Substitutions in a nanobody designed against an Actinomycetota dUTPase

Target, deoxyuridine 5'-triphosphate nucleotidohydrolase (dUTPase): MPVDHADIPPHGENPTPAPEESSLRIRRQGPVPLPQRAHPDDAGLDLASAEEVVIPPGGRALVDTGLAVALPAGTVGLVCPRSGLAARHGITVLNGPGIVDAGYRGPVKVALHNTDLSESFALHVGDRIAQLVVVPFLAPRLDEVEDLDETVRAGAGFGSSGGFGAGRASTAADETTEG

Starting nanobody (VHH): EVQLVESGGGLVQAGGSLRLFCAASGFTFSSYTMAWLRQAPGKRREWVADISRGGRTNYADSVKDRFTISRDNAKNTVSLQMNSLKPEDTAIYFCARISMLGLFGGSNEDDAYDYWGQGTQVTVSS

The two are predicted to dock like this:
Amino acid sequence: MPVDHADIPPHGENPTPAPEESSLRIRRQGPVPLPQRAHPDDAGLDLASAEEVVIPPGGRALVDTGLAVALPAGTVGLVCPRSGLAARHGITVLNGPGIVDAGYRGPVKVALHNTDLSESFALHVGDRIAQLVVVPFLAPRLDEVEDLDETVRAGAGFGSSGGFGAGRASTAADETTEG
Amino acid sequence: EVQLVESGGGLVQAGGSLRLFCAASGFTFSSYTMAWLRQAPGKRREWVADISRGGRTNYADSVKDRFTISRDNAKNTVSLQMNSLKPEDTAIYFCARISMLGLFGGSNEDDAYDYWGQGTQVTVSS
């Protein structure tokens, strides 16, 4: 009874792709913590202050993180606010997200803004002040044209189905014809 | 009126030392991160060093351990001590104020540095 069905490779099934391995080369200057994700599936790496500074009400400060990074080619670093600082203390990244180009090797700095009109905000060395998100990006060649293609959104005349909620669940043909 | 005036450039032999100065006026000097940049002939302007309002320093790898940036907030000056000079250090050196944005966004250096001096020439001969 030698039927070797077990040797038939699986067909039609795509394996779940493993996350692409990557590394972020990083250099520290002074006693600053390495960036960490607060939770394993967070996109952002916590950046800490390398400086002691007080940001007055409505004020701004440029804060050194004590880090330099070598981003992978084809990626950009986004310096984003931490939600806890924003929500509890009104601290944001003034130009958020700050852009770190892949070729930049200088010190990573964070421009903080204190939006509170009455309370100062004090930073100490090691306080987490922002997060770094590394994302891939496209750098397309520009192709100037006379006209752009129409899309379903652009051609809808701004009056897609008047029914809220129900129109999206009904049929694909309703979306296409009213498009 | 923001002004940054460099001085101390000149001709020096390889292995020698030179000290640059930048006199700042027209702004609250002690609140800003200050920088030195340089531009060699035919090359793009290059960051050399910076110093934060609290005195924390950063250096480009090409000058680390040879150059020392310092500031004197009482005199509104930034200095660059350059030791063990090499012919590759030949450039016009600029004092600059790093903008409060302070980020390296995009390709536009003018966004990272909001005021510049006129520069001082440093020439290192063999």
């Amino acid at each position: 009874m030698p039927v070797d069905h077990a040797d038939i490779p699986p067909h039609g099934e795509n394996p779940t792709p493993a996350p692409e391995e990557s590394s972020l080369r990083i250099r520290r200057q002074g006693p600053v913590p390495l960036p960490q994700r607060a939770h394993p599936d967070d996109a952002g790496l916590d950046l800490a202050s390398a400086e002691e500074v007080v940001i007055p009400p409505g004020g701004r400060a440029l804060v050194d993180t004590g880090l330099a990074v070598a981003l992978p080619a084809g990626t950009v670093g986004l310096v984003c606010p931490r939600s806890g600082l924003a929500a509890r203390h009104g601290i944001t990244v003034l130009n958020g997200p700050g852009i770190v180009d892949a070729g930049y090797r200088g010190p990573v700095k964070v421009a903080l803004h204190n939006t509170d009109l009455s309370e100062s905000f004090a930073l100490h060395v090691g306080d987490r002040i922002a997060q770094l998100v590394v994302v891939p990006f496209l750098a397309p060649r520009l192709d100037e044209v006379e006209d752009l293609d129409e899309t379903v959104r652009a051609g809808a005349g701004f009056g897609s189905s008047g029914g809220f909620g129900a129109g999206r669940a009904s049929t694909a043909a309703d979306e296409t014809t009213e498009g | 009126e923001v002004q940054l005036v460099e001085s101390g450039g000149g001709l020096v032999q390889a292995g020698g030392s030179l000290r640059l100065f930048c006199a700042a006026s027209g702004f609250t000097f002690s609140s800003y991160t200050m920088a030195w940049l340089r531009q060699a002939p035919g090359k793009r302007r290059e960051w050399v060093a910076d110093i934060s309002r609290g005195g924390r320093t950063n250096y480009a790898d090409s000058v680390k351990d040879r150059f020392t940036i310092s500031r004197d907030n009482a005199k509104n000056t930034v200095s660059l001590q350059m030791n063990s000079l090499k012919p590759e250090d030949t450039a016009i050196y600029f004092c600059a104020r790093i903008s409060m944005l302070g980020l390296f966004g995009g390709s536009n250096e003018d966004d990272a540095y909001d005021y510049w001096g006129q520069g001082t020439q440093v020439t290192v001969s063999s």

The site spans strands and loops of the target. In the binder's CDR2, Asp50 forms a salt bridge with target Lys109, Arg56 forms another with target Asp64, and neighbouring residues add hydrogen bonds. In CDR3, Leu101 rests on target Asn95 and Phe104 on a largely hydrophobic patch. Framework residues Trp47 and Asp61 meet target Pro107 and Arg27, respectively.

All structures and binding effects described here are computed, not measured. Numbering is sequential along each chain and follows no antibody scheme. Every substitution is in the binder, and each design is compared with the template, the best design up to that point.

1. The substitution p.Met100Asp puts an acid in CDR3, where methionine grazes target Leu62 and Ala111. Predicted binding is essentially unchanged, and the starting template stays. Asp100 forms a salt bridge with target Arg60, whose benefit may be offset by the cost of stripping water from both charges.

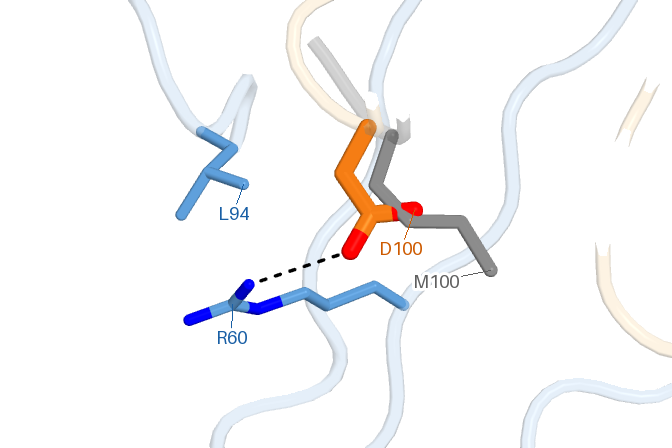
The p.Met100Asp site, with the old side chain in gray, the new one in orange, and target Arg60 and Leu94 in blue. Throughout, dashed lines are the polar contacts of just the one model drawn; the text follows the consensus of the predictions, so the two can differ.

2. In p.Phe104Tyr, a hydroxyl is added to the ring that lies against target Ile99, Val100, Tyr104 and Val108. This is predicted to strengthen binding, and the design becomes the template. The tyrosine keeps those contacts, reaches target Val79, Gly98 and Lys109, and hydrogen-bonds to the Lys109 backbone, while its main chain pairs with that of target Asp101. The hydroxyl probably anchors the ring within the patch.

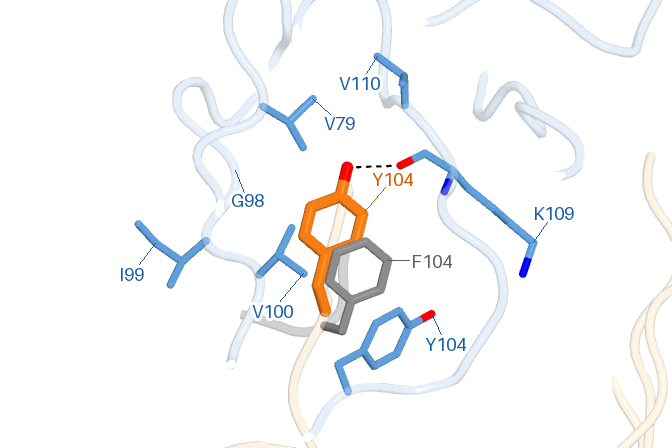
The p.Phe104Tyr site with target Val79, Ile99, Val100, Tyr104 and Lys109.

3. CDR2 Gly54, in marginal contact with target Glu51, gains a long side chain through p.Gly54Arg. The design comes out far behind in the prediction and is dropped. Arg54 touches target Glu52 and bonds to its backbone, but binder Tyr104 loses its main-chain bond and some packing. Accommodating arginine may distort the turn and shift the binder.

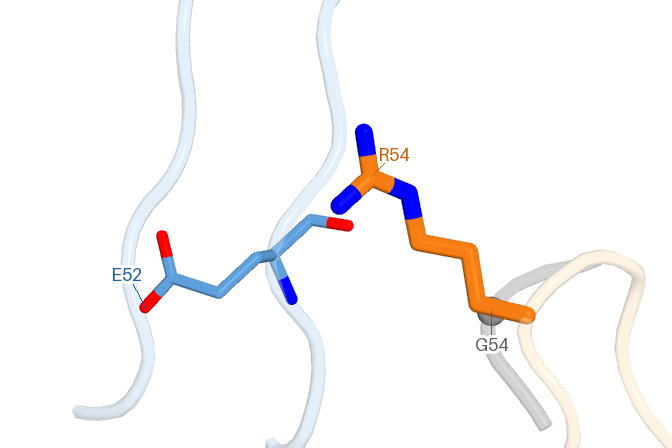
The p.Gly54Arg site beside target Glu52.

4. The substitution p.Ala112Tyr enlarges a CDR3 residue that has no lasting target contact. It is predicted to diminish binding and is not kept. The new ring only brushes target Lys109, while binder Tyr104 loses contact with target Val79, Gly98 and Ile99. The bulk seems to disturb existing packing and offer little in return.

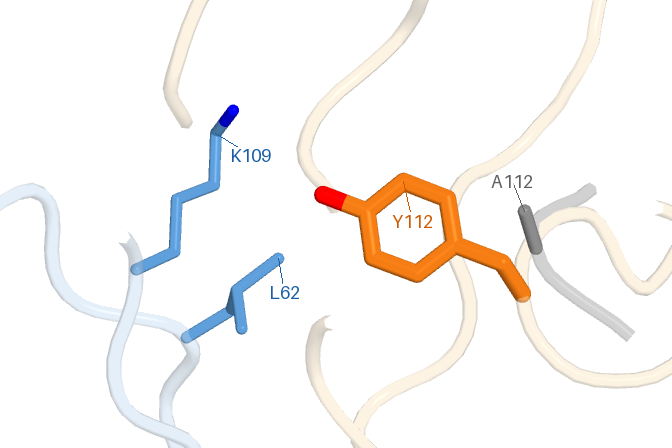
The p.Ala112Tyr site with target Leu62 and Lys109.

5. In CDR1, p.Thr33Asp replaces a threonine that lightly touches target Leu62. Predicted binding weakens, so the template stands. Asp33 forms a salt bridge with target Lys109, but CDR3 loses backbone hydrogen bonds to target Asn95 and Asp101. Because that lysine already pairs with binder Asp50, a second acid may add little.

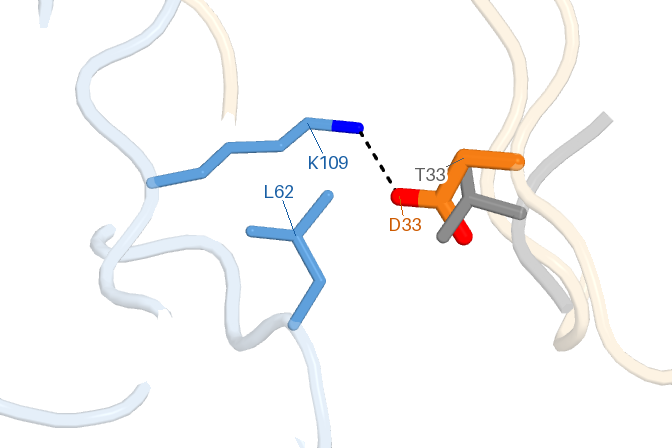
The p.Thr33Asp site with target Leu62 and Lys109.

6. The substitution p.Arg56Lys exchanges one base for another. The arginine bonds to the backbone of target Gln29, lies across Ala50 and Glu51, and pairs with Asp64. The exchange is predicted to weaken binding sharply and is discarded. Lysine makes the same contacts, so these do not explain the drop. The flat guanidinium group may cover this surface better than an amine does.

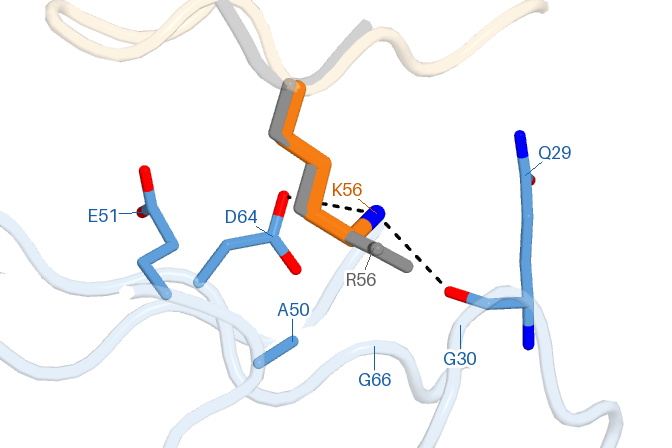
The p.Arg56Lys site with target Gln29, Ala50, Glu51 and Asp64.

7. This design combines p.Arg56Phe, which removes the arginine paired with target Asp64, and p.Gly105Arg, at a glycine that skims target Asp101 and Tyr104. It comes out ahead in the prediction, and both substitutions enter the template. Phe56 covers target Gln29, Ala50, Asp64 and Gly66 without a salt bridge, while Arg105 makes only glancing contact with target Ile99, Asp101 and Tyr104. Flat packing and a positive charge near an acid could each help, but their effects cannot be separated here.

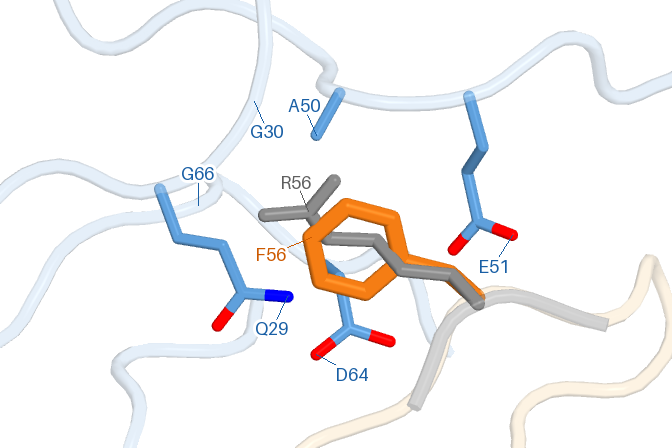
The p.Arg56Phe site with target Gln29, Ala50, Asp64 and Gly66.

8. The pair p.Met100Ile and p.Leu103Val introduces β-branched side chains. In the template, Met100 rests on target Arg60, and Leu103 on target Leu62 and Lys109. The prediction is about level, and neither is adopted. Ile100 additionally reaches target Ala61 and Leu62, and Val103 retains the leucine's partners while adding a backbone hydrogen bond to target Tyr104. The added contacts bring no evident net gain.

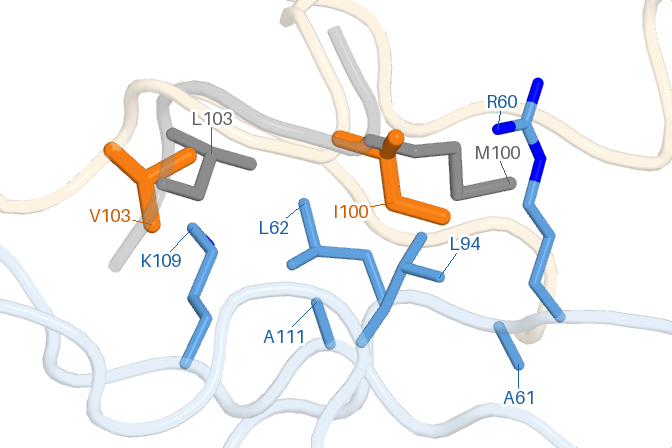
The p.Met100Ile and p.Leu103Val sites with target Arg60, Ala61, Leu62 and Lys109.

9. With p.Gly106Ala, a methyl group is added where glycine scarcely meets target Asp101 and Tyr104. The change is predicted to boost binding and is carried forward. Ala106 touches target Gly103 and makes a backbone hydrogen bond to target Asp101. Binder Gly102 and Tyr104 also regain their backbone bonds to target Asn95 and Asp101, although a few other contacts lapse. Alanine plausibly steadies a flexible loop.

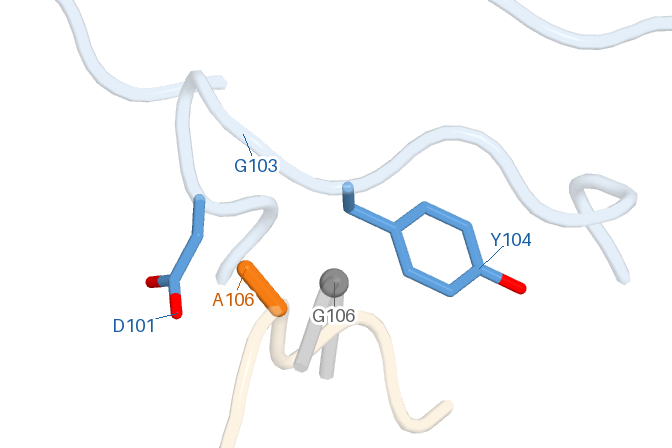
The p.Gly106Ala site with target Asp101, Gly103 and Tyr104, the old binder overlaid on the new pose.

10. The substitution p.Arg53Gly removes a CDR2 side chain in loose contact with target Val54, Arg60 and Ala61. The design falls behind in the prediction and is set aside. Gly53 has no steady partner, and binder Leu101 parts from target Leu94. Arginine may support the neighbouring loops, or glycine may leave CDR2 too mobile.

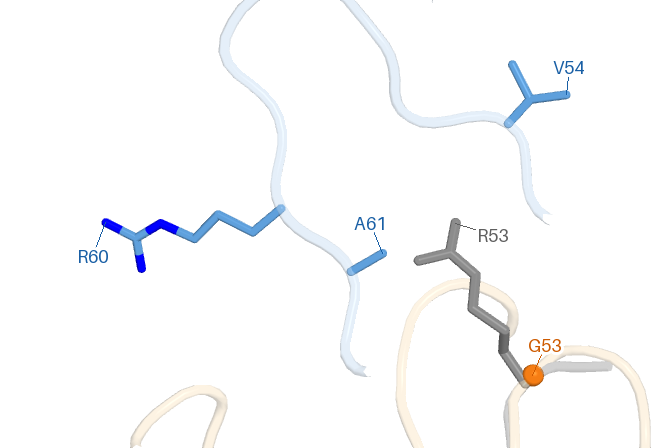
The p.Arg53Gly site with target Val54, Arg60 and Ala61.

11. Here p.Met100Tyr accompanies p.Arg105Asn. Met100 lies against target Arg60, and Arg105 in the current template forms a salt bridge with target Asp101. Together they are predicted to diminish binding, and the template is retained. Tyr100 spreads over target Arg60, Ala61, Leu62 and Leu94, whereas Asn105 hardly reaches target Ile99 and Asp101. The lost charge pair is a plausible cause, though neither substitution is tested alone.

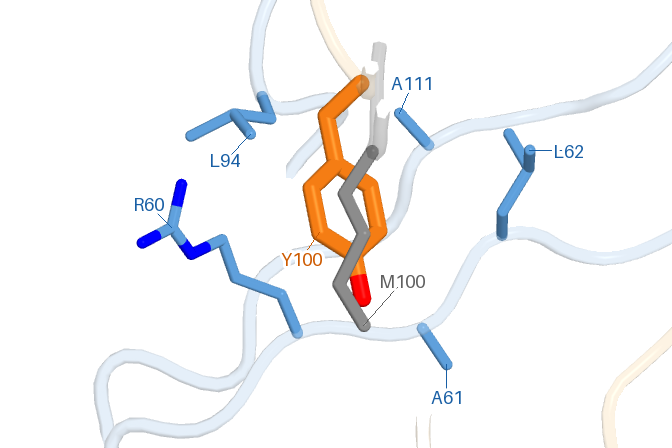
The p.Met100Tyr site with target Arg60, Ala61, Leu62 and Leu94.

12. The reversion p.Tyr104Phe takes the hydroxyl from the ring that occupies the hydrophobic patch and bonds to the backbone of target Lys109. Binding is predicted to weaken, so tyrosine stays. Phenylalanine preserves the main-chain bond to target Asp101 but loses the Lys109 bond and contact with target Val79 and Gly98. This supports the anchoring role inferred in design 2.

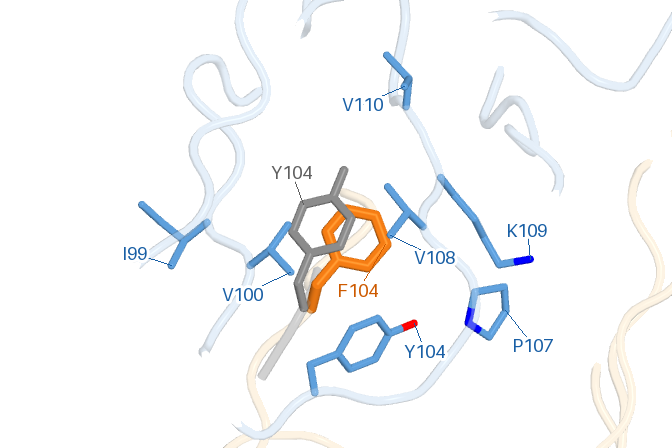
The p.Tyr104Phe site with target Ile99, Val100, Tyr104, Val108 and Lys109.

13. In p.Leu101Arg, a charged side chain replaces the leucine that sits against target Leu94 and Asn95. The prediction puts this design behind the template, which stays. Arg101 finds no stable contact, and wider packing by binder Met100 does not make up the difference. This spot appears to suit a compact nonpolar group over a long, strongly hydrated one.

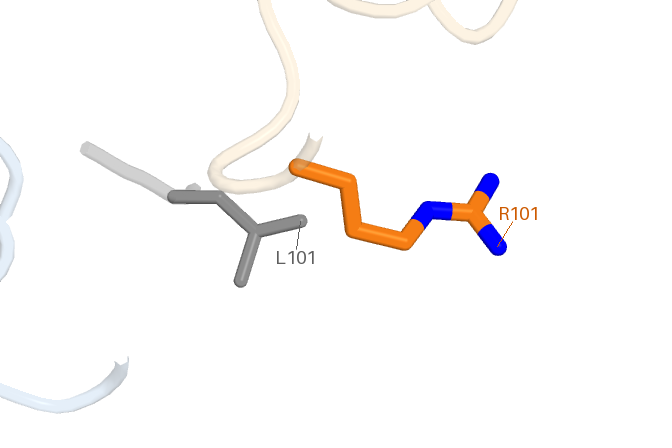
The p.Leu101Arg site, the old binder overlaid on the new pose, with no target residue near enough to draw.

14. The substitution p.Arg105His alters only the residue that pairs with target Asp101. It is predicted to diminish binding and is not adopted. Histidine offers a hydrogen bond in place of the salt bridge, and binder Tyr104 loses packing against target Tyr104 and Val108. A shorter, mostly neutral side chain is probably a poorer partner for the carboxylate.

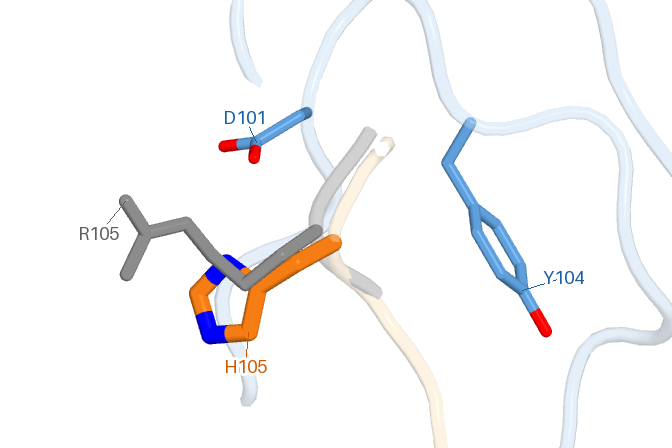
The p.Arg105His site with target Asp101 and Tyr104.

15. With p.Phe56Asn, a small amide replaces the ring covering target Gln29, Ala50, Glu51, Asp64 and Gly66. Predicted binding weakens greatly, and phenylalanine is kept. Asn56 hydrogen-bonds to target Asp64 and still touches Glu51, but leaves the rest uncovered. Taken with designs 6 and 7, this suggests that a broad, flat side chain matters more here than polar pairing.

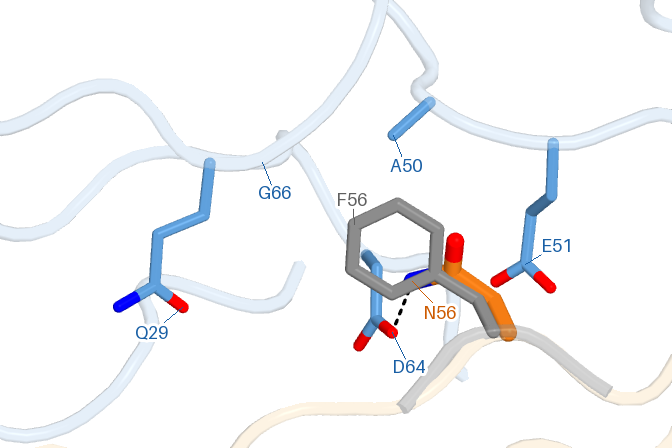
The p.Phe56Asn site with target Gln29, Ala50, Glu51, Asp64 and Gly66.

16. The substitution p.Arg105Val places a short nonpolar residue where arginine bridges to target Asp101. The design comes out behind in the prediction and is dropped. Valine merely grazes target Asn95 and Ile99. Binder Ser107 gains a hydrogen bond to target Asp101, apparently too little to replace the salt bridge and the lost main-chain bond from binder Tyr104.

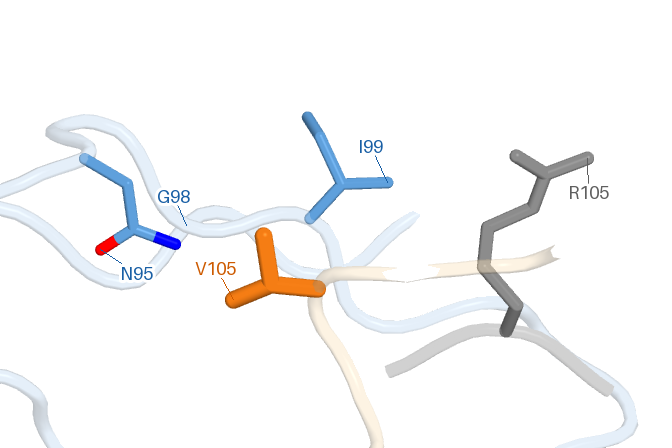
The p.Arg105Val site with target Asn95, Gly98 and Ile99, the old binder overlaid on the new pose.

17. In p.Ala106Gln, a longer polar residue replaces the alanine that contacts target Gly103 and bonds to target Asp101. No appreciable change in binding is predicted, and alanine remains. Gln106 retains only faint contact with target Gly103. The gain in design 9 may therefore owe more to replacing a flexible glycine than to alanine's own contacts.

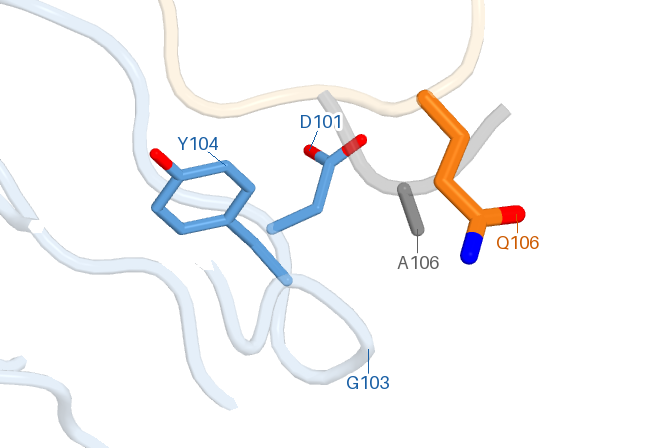
The p.Ala106Gln site with target Asp101, Gly103 and Tyr104.

18. The substitution p.Arg105Ile exchanges the salt-bridge partner of target Asp101 for a branched hydrocarbon. It is predicted to diminish binding severely and is rejected. Isoleucine only brushes target Ile99 and Tyr104, and binder Tyr104 loses its main-chain bond to target Asp101. The missing charge probably contributes, but the contacts do not explain why the penalty exceeds that of valine.

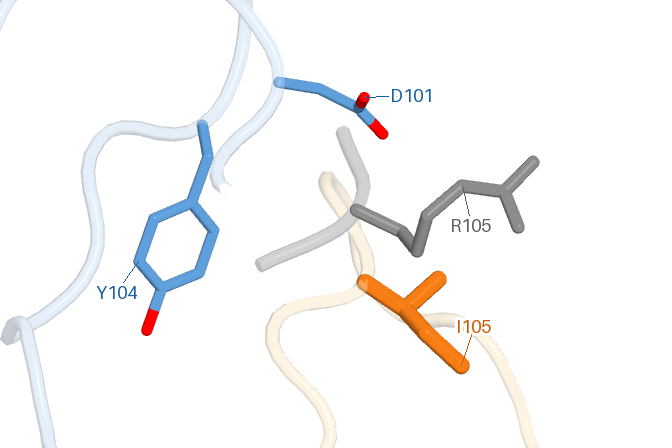
The p.Arg105Ile site with target Asp101 and Tyr104.

The best design overall is design 9, which carries p.Arg56Phe, p.Phe104Tyr, p.Gly105Arg and p.Gly106Ala. It comes out far ahead of the starting nanobody in the prediction, and its interface is modelled with confidence.

Final nanobody: EVQLVESGGGLVQAGGSLRLFCAASGFTFSSYTMAWLRQAPGKRREWVADISRGGFTNYADSVKDRFTISRDNAKNTVSLQMNSLKPEDTAIYFCARISMLGLYRASNEDDAYDYWGQGTQVTVSS

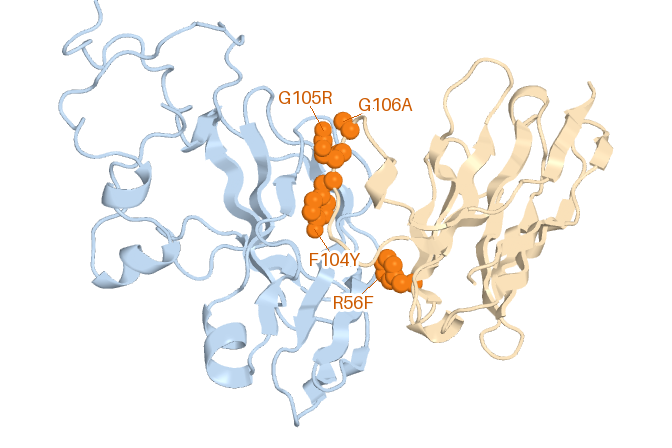
The whole final complex, with the target in pale blue, the binder in pale orange, and side chains that differ from the start as orange spheres.

Against this target, the predictions favor an interface carried by CDR3 and CDR2. In CDR3 they favor tyrosine at 104, to fill the hydrophobic patch and bond to the backbone of target Lys109, and arginine at 105, to pair with target Asp101. Leucine suits 101, a non-glycine residue such as alanine suits 106, and position 100 accepts either methionine or aspartate. In CDR2 they favor a broad, flat side chain such as phenylalanine at 56, with Arg53 and Gly54 retained. Binder Trp47, Asp50, Ser52, Thr57, Asn58 and Asp61 keep their starting contacts, but alternatives there are untested.

The predictions disfavor lysine or asparagine at 56, histidine or branched nonpolar residues at 105, arginine at 101, aspartate at 33 and tyrosine at 112. They also give little reason to pursue a new salt bridge or hydrogen bond when it comes at the expense of the contacts around binder Tyr104.